The target is acyl carrier protein from Bacillus cereus.

Target sequence: MADVLERVTKIIVDRLGVEETEVVPAASFKEDLGADSLDVVELVMQLEDEFEMEISDEDAEKIATVGDAVTYIESHL

Starting antibody Fv, with each chain numbered sequentially: VH: QVQLVQSGAEVKKPGASVKVSCKAFGYNFTRYVIHWVRQAPGQGLEWVGWIVIRIGMTNYAQKFQGRVTMTRDTSISTAYMELSRLRSDDTAVYYCARLSASNRGFDIWGQGTMVTVSS VL: DIQMTQSPSSVSASVGDRVTIACRASESIRKFLNWYQQRPGKAPQLLIYAASTLQSGVPSRFSGSGSGTDFTLTINSLQPEDFATYYCQQAKSSQYTFGGGTKLEIK

This is the structural model for those sequences.
């Protein structure tokens, strides 16, 4: 659980160039972290690679916050 | 061996169209973005646009809006760039390049396709 | 659009020299700056991403620095294979624009 959050946080910081302190579960990728649509697509693909899983386009559309991403990944490990 | 292999050189007349292909080998094609970059003889690199292979979403440099179309065929791991209403200043080498999955660099480039536009 | 300005447009240098190439962005791109090397007749190759991180396989004589709007590429102890054209590229916005290039020629 802490391992997932740590790994997701690093990907977000590297992709979006935000500070680690901004990456909290309630943070919205688009509204709080400044991601555009391409950033979100790239982020999802990076998460798939990091955690060796497939995230359907339908499921990806439901991932709007950092917490959504962590919860999704943890439930599919 | 991860690589991008492009179609061969083309000679076109002004007003024609050209479609350049870019076939991917050795990696999961649908998980990447492909960029297109051109270079006129003796000139620098000029970004043309990108396509997200999985969903087909595109973005083009404003200079090419209305003249360029980027597509892909995932069944044969191939990306395409079509440029219409060609003019002599479209003469260039056209490259496809893969956006890295882990950073924002173009880590794999095709060999380039020379497109010559002359009357 | 984010405009990228490289200087100088060309530089003459000898094997063993130290060369510095500058790149300036029209607005802050934070650390999202790439450097490419293009040898004559070849496709470009990624040298540096995120302003200062060397791509795998790139010799340690290459280094990058900067953030915000001002960036540099430094080549220590030039080798014969380093005579090429170098391009910076902003990777902050989805438009991925290039600088005009710097041709490094043997003196």
């Amino acid at each position: 659980m802490a391992d997932v959050l740590e790994r997701v946080t690093k990907i977000i910081v590297d992709r979006l160039g935000v500070e680690e302190t901004e990456v909290v579960p309630a943070a919205s990728f688009k509204e709080d972290l400044g991601a555009d649509s391409l950033d979100v697509v790239e982020l999802v693909m990076q998460l798939e690679d990091e955690f060796e899983m497939e995230i359907s386009d339908e499921d990806a559309e439901k991932i709007a916050t950092v917490g959504d991403a962590v919860t999704y990944i943890e439930s599919h490990l | 061996q991860v690589q991008l292999v492009q179609s061969g050189a083309e000679v076109k007349k002004p007003g024609a169209s050209v479609k350049v292909s870019c076939k991917a080998f050795g990696y999961n094609f649908t998980r990447y973005v492909i960029h297109w970059v051109r270079q006129a003889p003796g000139q620098g690199l000029e970004w043309v646009g990108w396509i997200v292979i999985r969903i087909g979403m595109t973005n083009y440099a404003q200079k090419f809006q209305g003249r360029v179309t980027m597509t892909r065929d995932t069944s044969i791991s191939t990306a395409y760039m079509e440029l219409s209403r060609l003019r002599s200043d479209d003469t260039a080498v056209y490259y496809c390049a893969r956006l890295s999955a882990s950073n924002r660099g173009f880590d794999i480039w095709g060999q380039g396709t020379m497109v010559t536009v002359s009357s | 659009d984010i405009q990228m300005t490289q200087s100088p447009s060309s530089v003459s240098a000898s094997v063993g020299d130290r060369v510095t190439i500058a790149c300036r962005a029209s607005e802050s791109i934070r650390k999202f700056l790439n450097w490419y090397q293009q040898r004559p007749g070849k496709a470009p190759q990624l040298l540096i991403y995120a302003a200062s991180t060397l791509q795998s396989g790139v010799p340690s004589r290459f280094s990058g620095s900067g953030s915000g709007t001002d960036f540099t590429l430094t080549i220590n102890s030039l080798q014969p294979e380093d005579f090429a054209t170098y391009y910076c590229q902003q990777a902050k916005s989805s438009q991925y624009t290039f600088g005009g290039g710097t041709k490094l020629e043997i003196k």

All structures and binding effects here come from computation, not measurement.

## Variant 1: heavy N103W

Is heavy N103W likely to harm binding, with the starting design as the template?

Result: Yes, it is predicted to be harmful. Heavy N103, in CDR-H3, only grazes target R15, and with tryptophan there the antibody cannot be placed reliably on the target. So faint a contact does not explain the loss, though the large ring may be hard to accommodate.

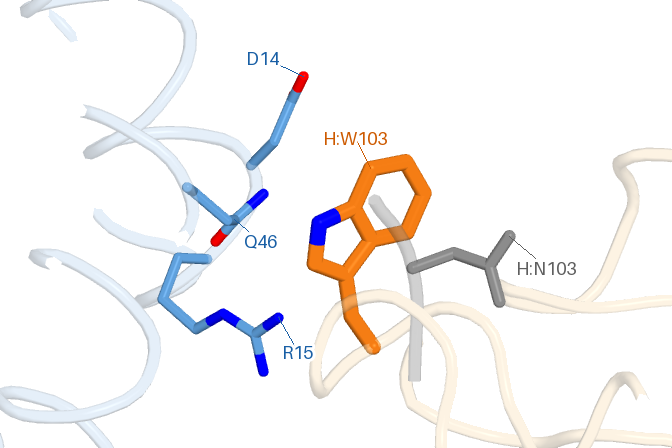
Heavy N103W laid onto the template's pose near target D14, R15 and Q46, with the old side chain gray, the new one orange and target residues blue. Each close-up shows one of several predicted models, with close polar atoms joined by dashes; some don't hold up in repeat predictions, and the text doesn't count them.

## Variant 2: heavy R31K

Is the heavy R31K variant predicted to be a stronger or weaker binder than the template?

Result: Much weaker in the prediction. Heavy R31, in CDR-H1, forms a salt bridge with target E48, whereas the lysine variant has no dependable modelled pose. Lysine keeps the positive charge, so the position may also need arginine's reach and its flat guanidinium group, which can donate several hydrogen bonds.

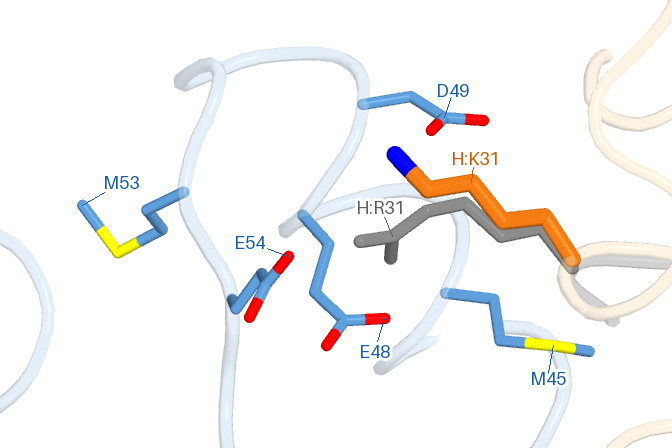
Heavy R31K laid onto the template's pose, with target M45, E48, D49, M53 and E54.

## Variant 3: heavy R104Q

Up, down or flat: where does predicted binding go after heavy R104Q?

Result: Far down. Heavy R104, in CDR-H3, makes a salt bridge with target D39. It also rests against target R15, despite their like charges, and hydrogen-bonds to its backbone. With glutamine, the placement of the antibody becomes uncertain. A neutral amide can hydrogen-bond but cannot form a salt bridge, so the missing charge is a likely cause.

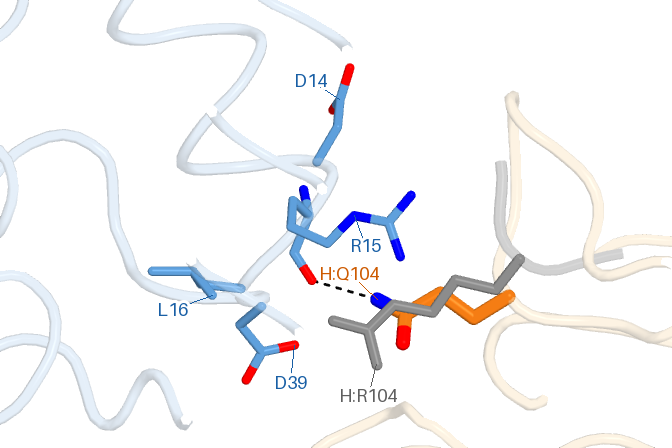
Heavy R104Q with target D14, R15, L16 and D39.

## Variant 4: heavy L99H

Should heavy L99H leave the antibody binding better or worse than the template?

Result: Far better, as computed, and this variant becomes the template. Heavy L99, in CDR-H3, only brushes target E42, while histidine hydrogen-bonds to it. A polar ring probably suits that carboxylate better than a hydrocarbon does. Heavy R31 and heavy R54 also gain hydrogen bonds to the backbone of target M45 and I55, respectively.

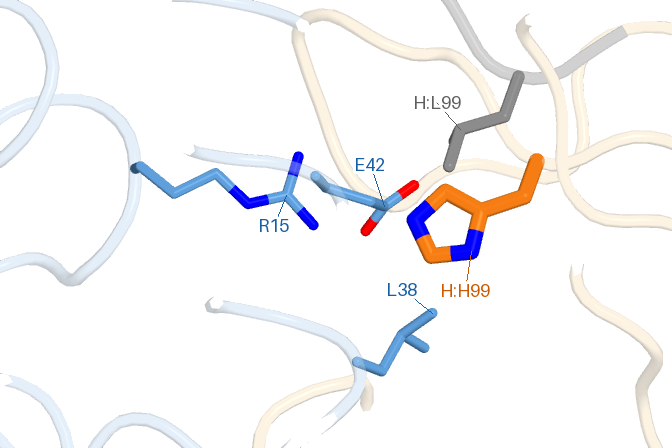
Heavy L99H with target R15, L38 and E42.

## Variant 5: heavy M57V

Is heavy M57V likely to be harmful to binding?

Result: Yes, it is predicted to be very harmful. In the template, heavy M57 of CDR-H2 lies against target S37, but valine makes no lasting contact with the target. The short, branched side chain probably cannot span a gap that the longer, flexible methionine crosses.

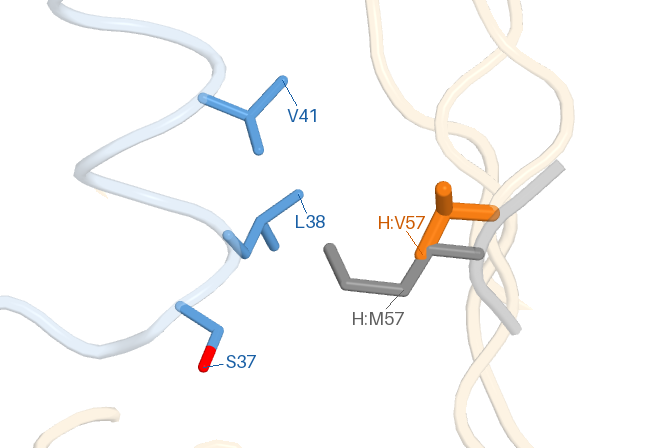
Heavy M57V with target S37, L38 and V41.

## Variant 6: heavy R31G

Would you expect the heavy R31G variant to be a stronger or weaker binder than the template?

Result: Weaker, by prediction. Heavy R31 now forms salt bridges with target E48 and D49, presses against target M45 and hydrogen-bonds to its backbone. Glycine retains only a faint touch on that methionine. Heavy I55 gains a contact with target V41, apparently too little to replace what arginine supplies.

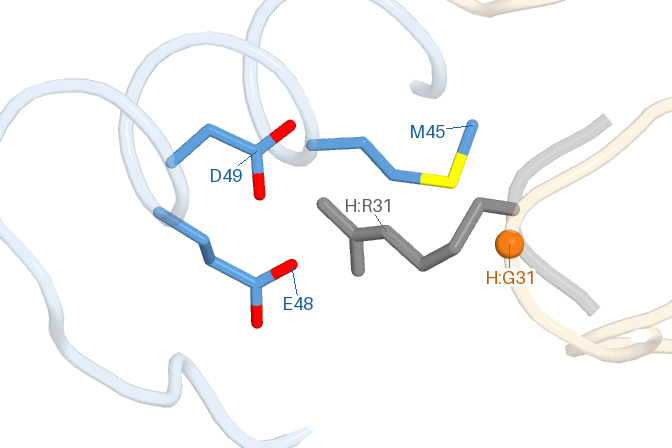
Heavy R31G with target M45, E48 and D49.

## Variant 7: heavy S102M

Does computed binding go up, go down or stay flat after heavy S102M?

Result: It stays about flat, and the template keeps serine. Heavy S102, in CDR-H3, only skims target Q46, and methionine finds no consistent partner. There seems to be little to lose here, and the longer side chain adds nothing evident.

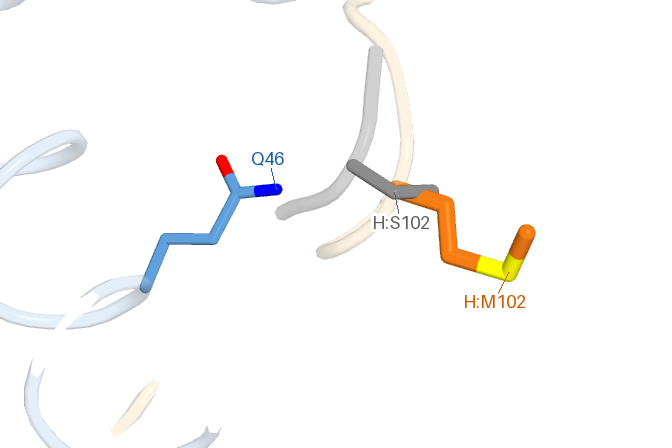
Heavy S102M with target Q46.

## Variant 8: heavy R104K

Is heavy R104K expected to leave binding better or worse than the template's?

Result: Neither; predicted binding is about equal, and arginine stays. Lysine preserves the salt bridge with target D39. It loses the hydrogen bond to the backbone of target R15 but lies against that residue, still close to its like charge. Taken with the glutamine variant, this suggests that positive charge matters more here than the backbone bond.

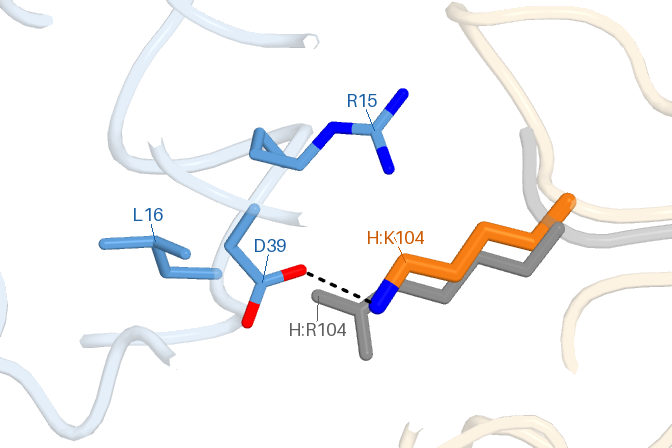
Heavy R104K with target R15, L16 and D39.

## Variant 9: heavy R54Y

Is heavy R54Y likely to hurt binding?

Result: Yes, the predicted loss is large. Heavy R54, in CDR-H2, forms salt bridges with target E48 and D57, hydrogen-bonds to the backbone of target I55 and leans on target M45. Tyrosine keeps only a glancing contact with the methionine. A neutral aromatic ring appears to be a poor match for this acidic patch.

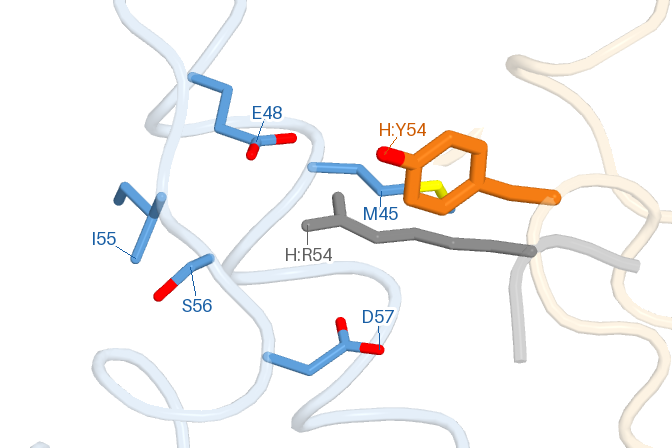
Heavy R54Y with target M45, E48, I55, S56 and D57.

## Variant 10: light Q95T

Is the light Q95T variant modelled as a stronger or weaker binder than the template?

Result: Neither; it is predicted to be about on par, and the change is not kept. Neither glutamine nor threonine at this CDR-L3 position holds a contact with the target, which probably explains the indifference.

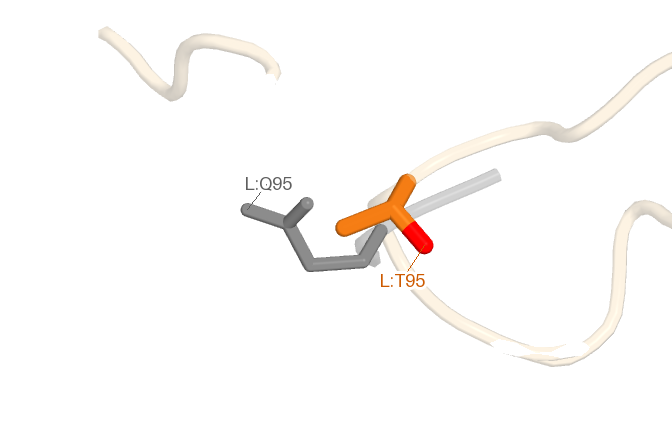
Light Q95T, with no target residue close enough to be drawn.

## Variant 11: heavy R54H

Up, down or flat: what happens to predicted binding after heavy R54H?

Result: Down. Histidine still sits against target M45, but gives up the salt bridges with target E48 and D57 and the backbone bond to target I55. Elsewhere, heavy R104 is no longer close to the like charge of target R15, yet any relief seems insufficient. Histidine is mostly uncharged, so, as with tyrosine, the loss of charge pairing is the likely cost.

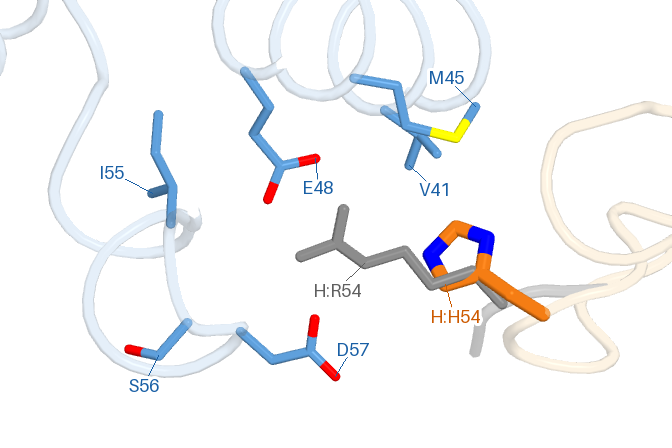
Heavy R54H with target V41, M45, E48, I55, S56 and D57.

## Variant 12: heavy R31N

Should the antibody bind better or worse than the template with heavy R31N?

Result: Worse, as modelled. Asparagine scarcely reaches target M45, losing arginine's close contact and backbone hydrogen bond there, along with the salt bridges to target E48 and D49. Since lysine and glycine also fall short, the position seems to need arginine's combination of length, charge and hydrogen-bonding geometry.

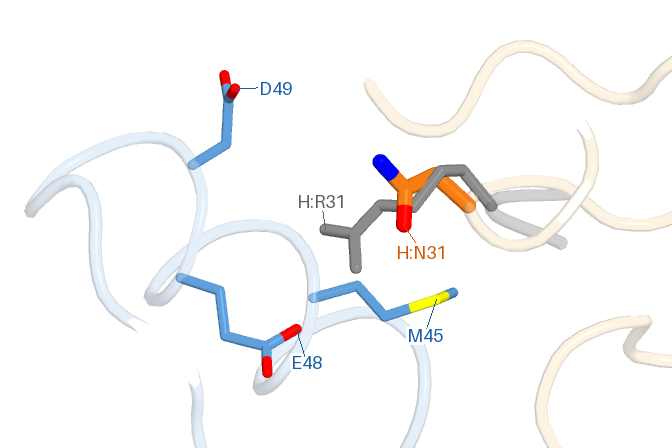
Heavy R31N with target M45, E48 and D49.

## Variant 13: light R30L

Is light R30L likely to be harmful to binding?

Result: No, it is predicted to be beneficial, and it joins heavy L99H in the template. Light R30, in CDR-L1, hydrogen-bonds to the backbone of target L16, whereas leucine settles against target G17 in the adjoining loop. This arginine has no salt bridge to lose, and a nonpolar side chain may fit better against the backbone that glycine leaves exposed.

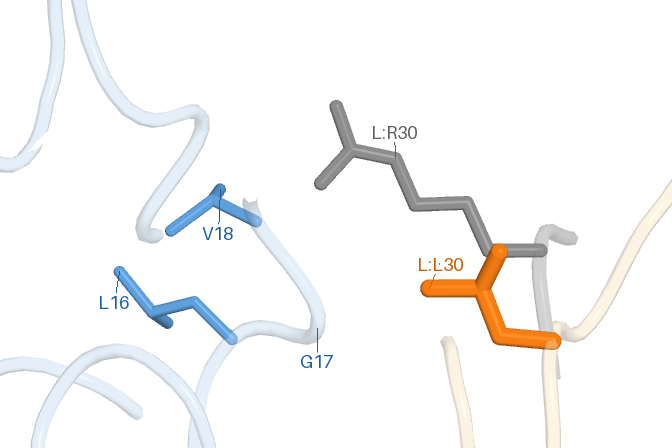
Light R30L with target L16, G17 and V18.

## Variant 14: light Y96F

Is the light Y96F variant expected to be a stronger or weaker binder than the template?

Result: Much stronger in the prediction, and it becomes the template. Light Y96, in CDR-L3, hardly meets target L38, while phenylalanine packs against it. Removing the hydroxyl probably lets the ring sit more comfortably beside this nonpolar side chain.

Shifts elsewhere may contribute. Heavy S102 now rests on target Q46, and heavy R104 gains contact with target L38 and a salt bridge with target E42. In exchange, heavy R104 loses its hydrogen bond to the backbone of target R15, and light F32 comes away from target L16.

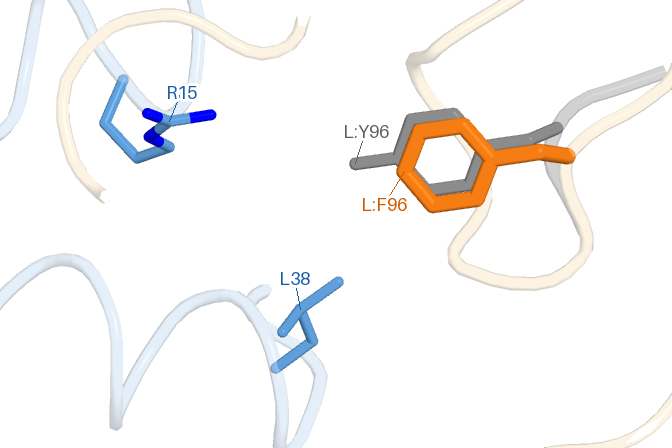
Light Y96F with target R15 and L38.

## Variant 15: heavy R104F

Is computed binding up, down or flat after heavy R104F?

Result: Sharply down, so arginine stays. Phenylalanine lies against target R15 without charge repulsion, but forfeits the salt bridges with target D39 and E42 and the contact with target L38. Packing is also lost between heavy A101 and target M45, heavy S102 and target Q46, and light S94 and target L38. New contacts from heavy H99 to target E42 and from light F32 to target L16 and G17 do not make up the difference. As with glutamine, the absent positive charge is the probable cause.

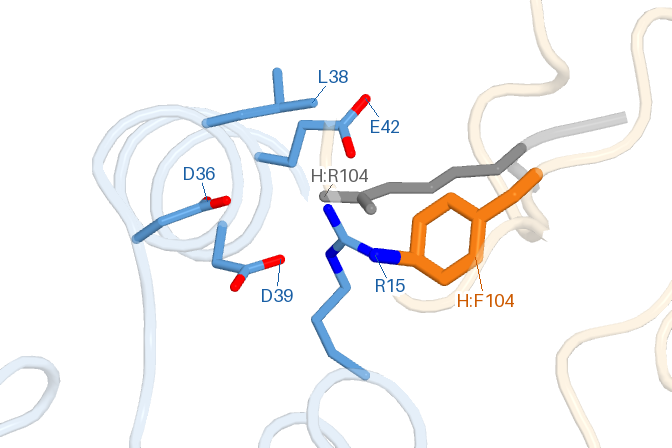
Heavy R104F with target R15, D36, L38, D39 and E42.

## The final design

The best design carries heavy L99H + light R30L + light Y96F. It is predicted to bind far better than the starting antibody, and its interface is modelled with confidence.

Final sequence: VH: QVQLVQSGAEVKKPGASVKVSCKAFGYNFTRYVIHWVRQAPGQGLEWVGWIVIRIGMTNYAQKFQGRVTMTRDTSISTAYMELSRLRSDDTAVYYCARHSASNRGFDIWGQGTMVTVSS VL: DIQMTQSPSSVSASVGDRVTIACRASESILKFLNWYQQRPGKAPQLLIYAASTLQSGVPSRFSGSGSGTDFTLTINSLQPEDFATYYCQQAKSSQFTFGGGTKLEIK

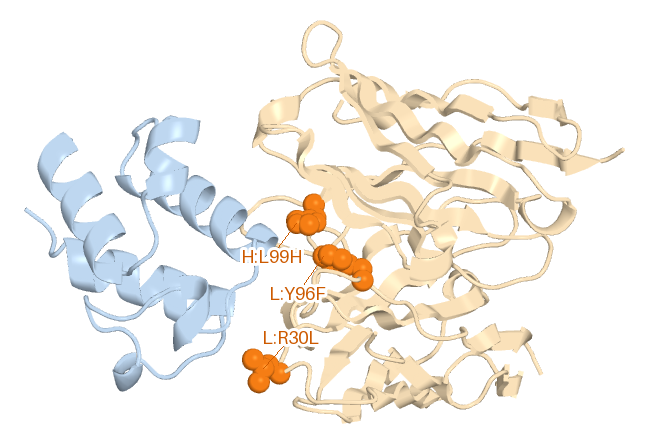
The whole final complex, with the target pale blue, the antibody pale orange and the side chains that differ from the start as orange spheres.

## What this target wants

The predictions favor positive side chains facing the acidic residues of the target's helices. Arginine is preferred at heavy 31, opposite target E48 and D49, and at heavy 54, opposite target E48 and D57. Heavy 104 pairs with target D39 and E42 and appears chiefly to need the charge, since lysine does about as well on the template where it is tried. Heavy 99 favors histidine, a hydrogen-bonding partner for target E42, over leucine.

Around these polar contacts, the predictions favor nonpolar side chains of suitable shape: phenylalanine at light 96 against target L38, leucine at light 30 against target G17, and the long methionine at heavy 57 against target S37. In the final model, heavy W50 and light S94 also flank target L38, and light K31 pairs with target D14, though no variant tests them. The single changes tried at heavy 102 and light 95 make little difference.

The predictions argue against replacing arginine at heavy 31, even with lysine, removing the charge at heavy 54 or heavy 104, shortening heavy 57 to valine, or placing tryptophan at heavy 103.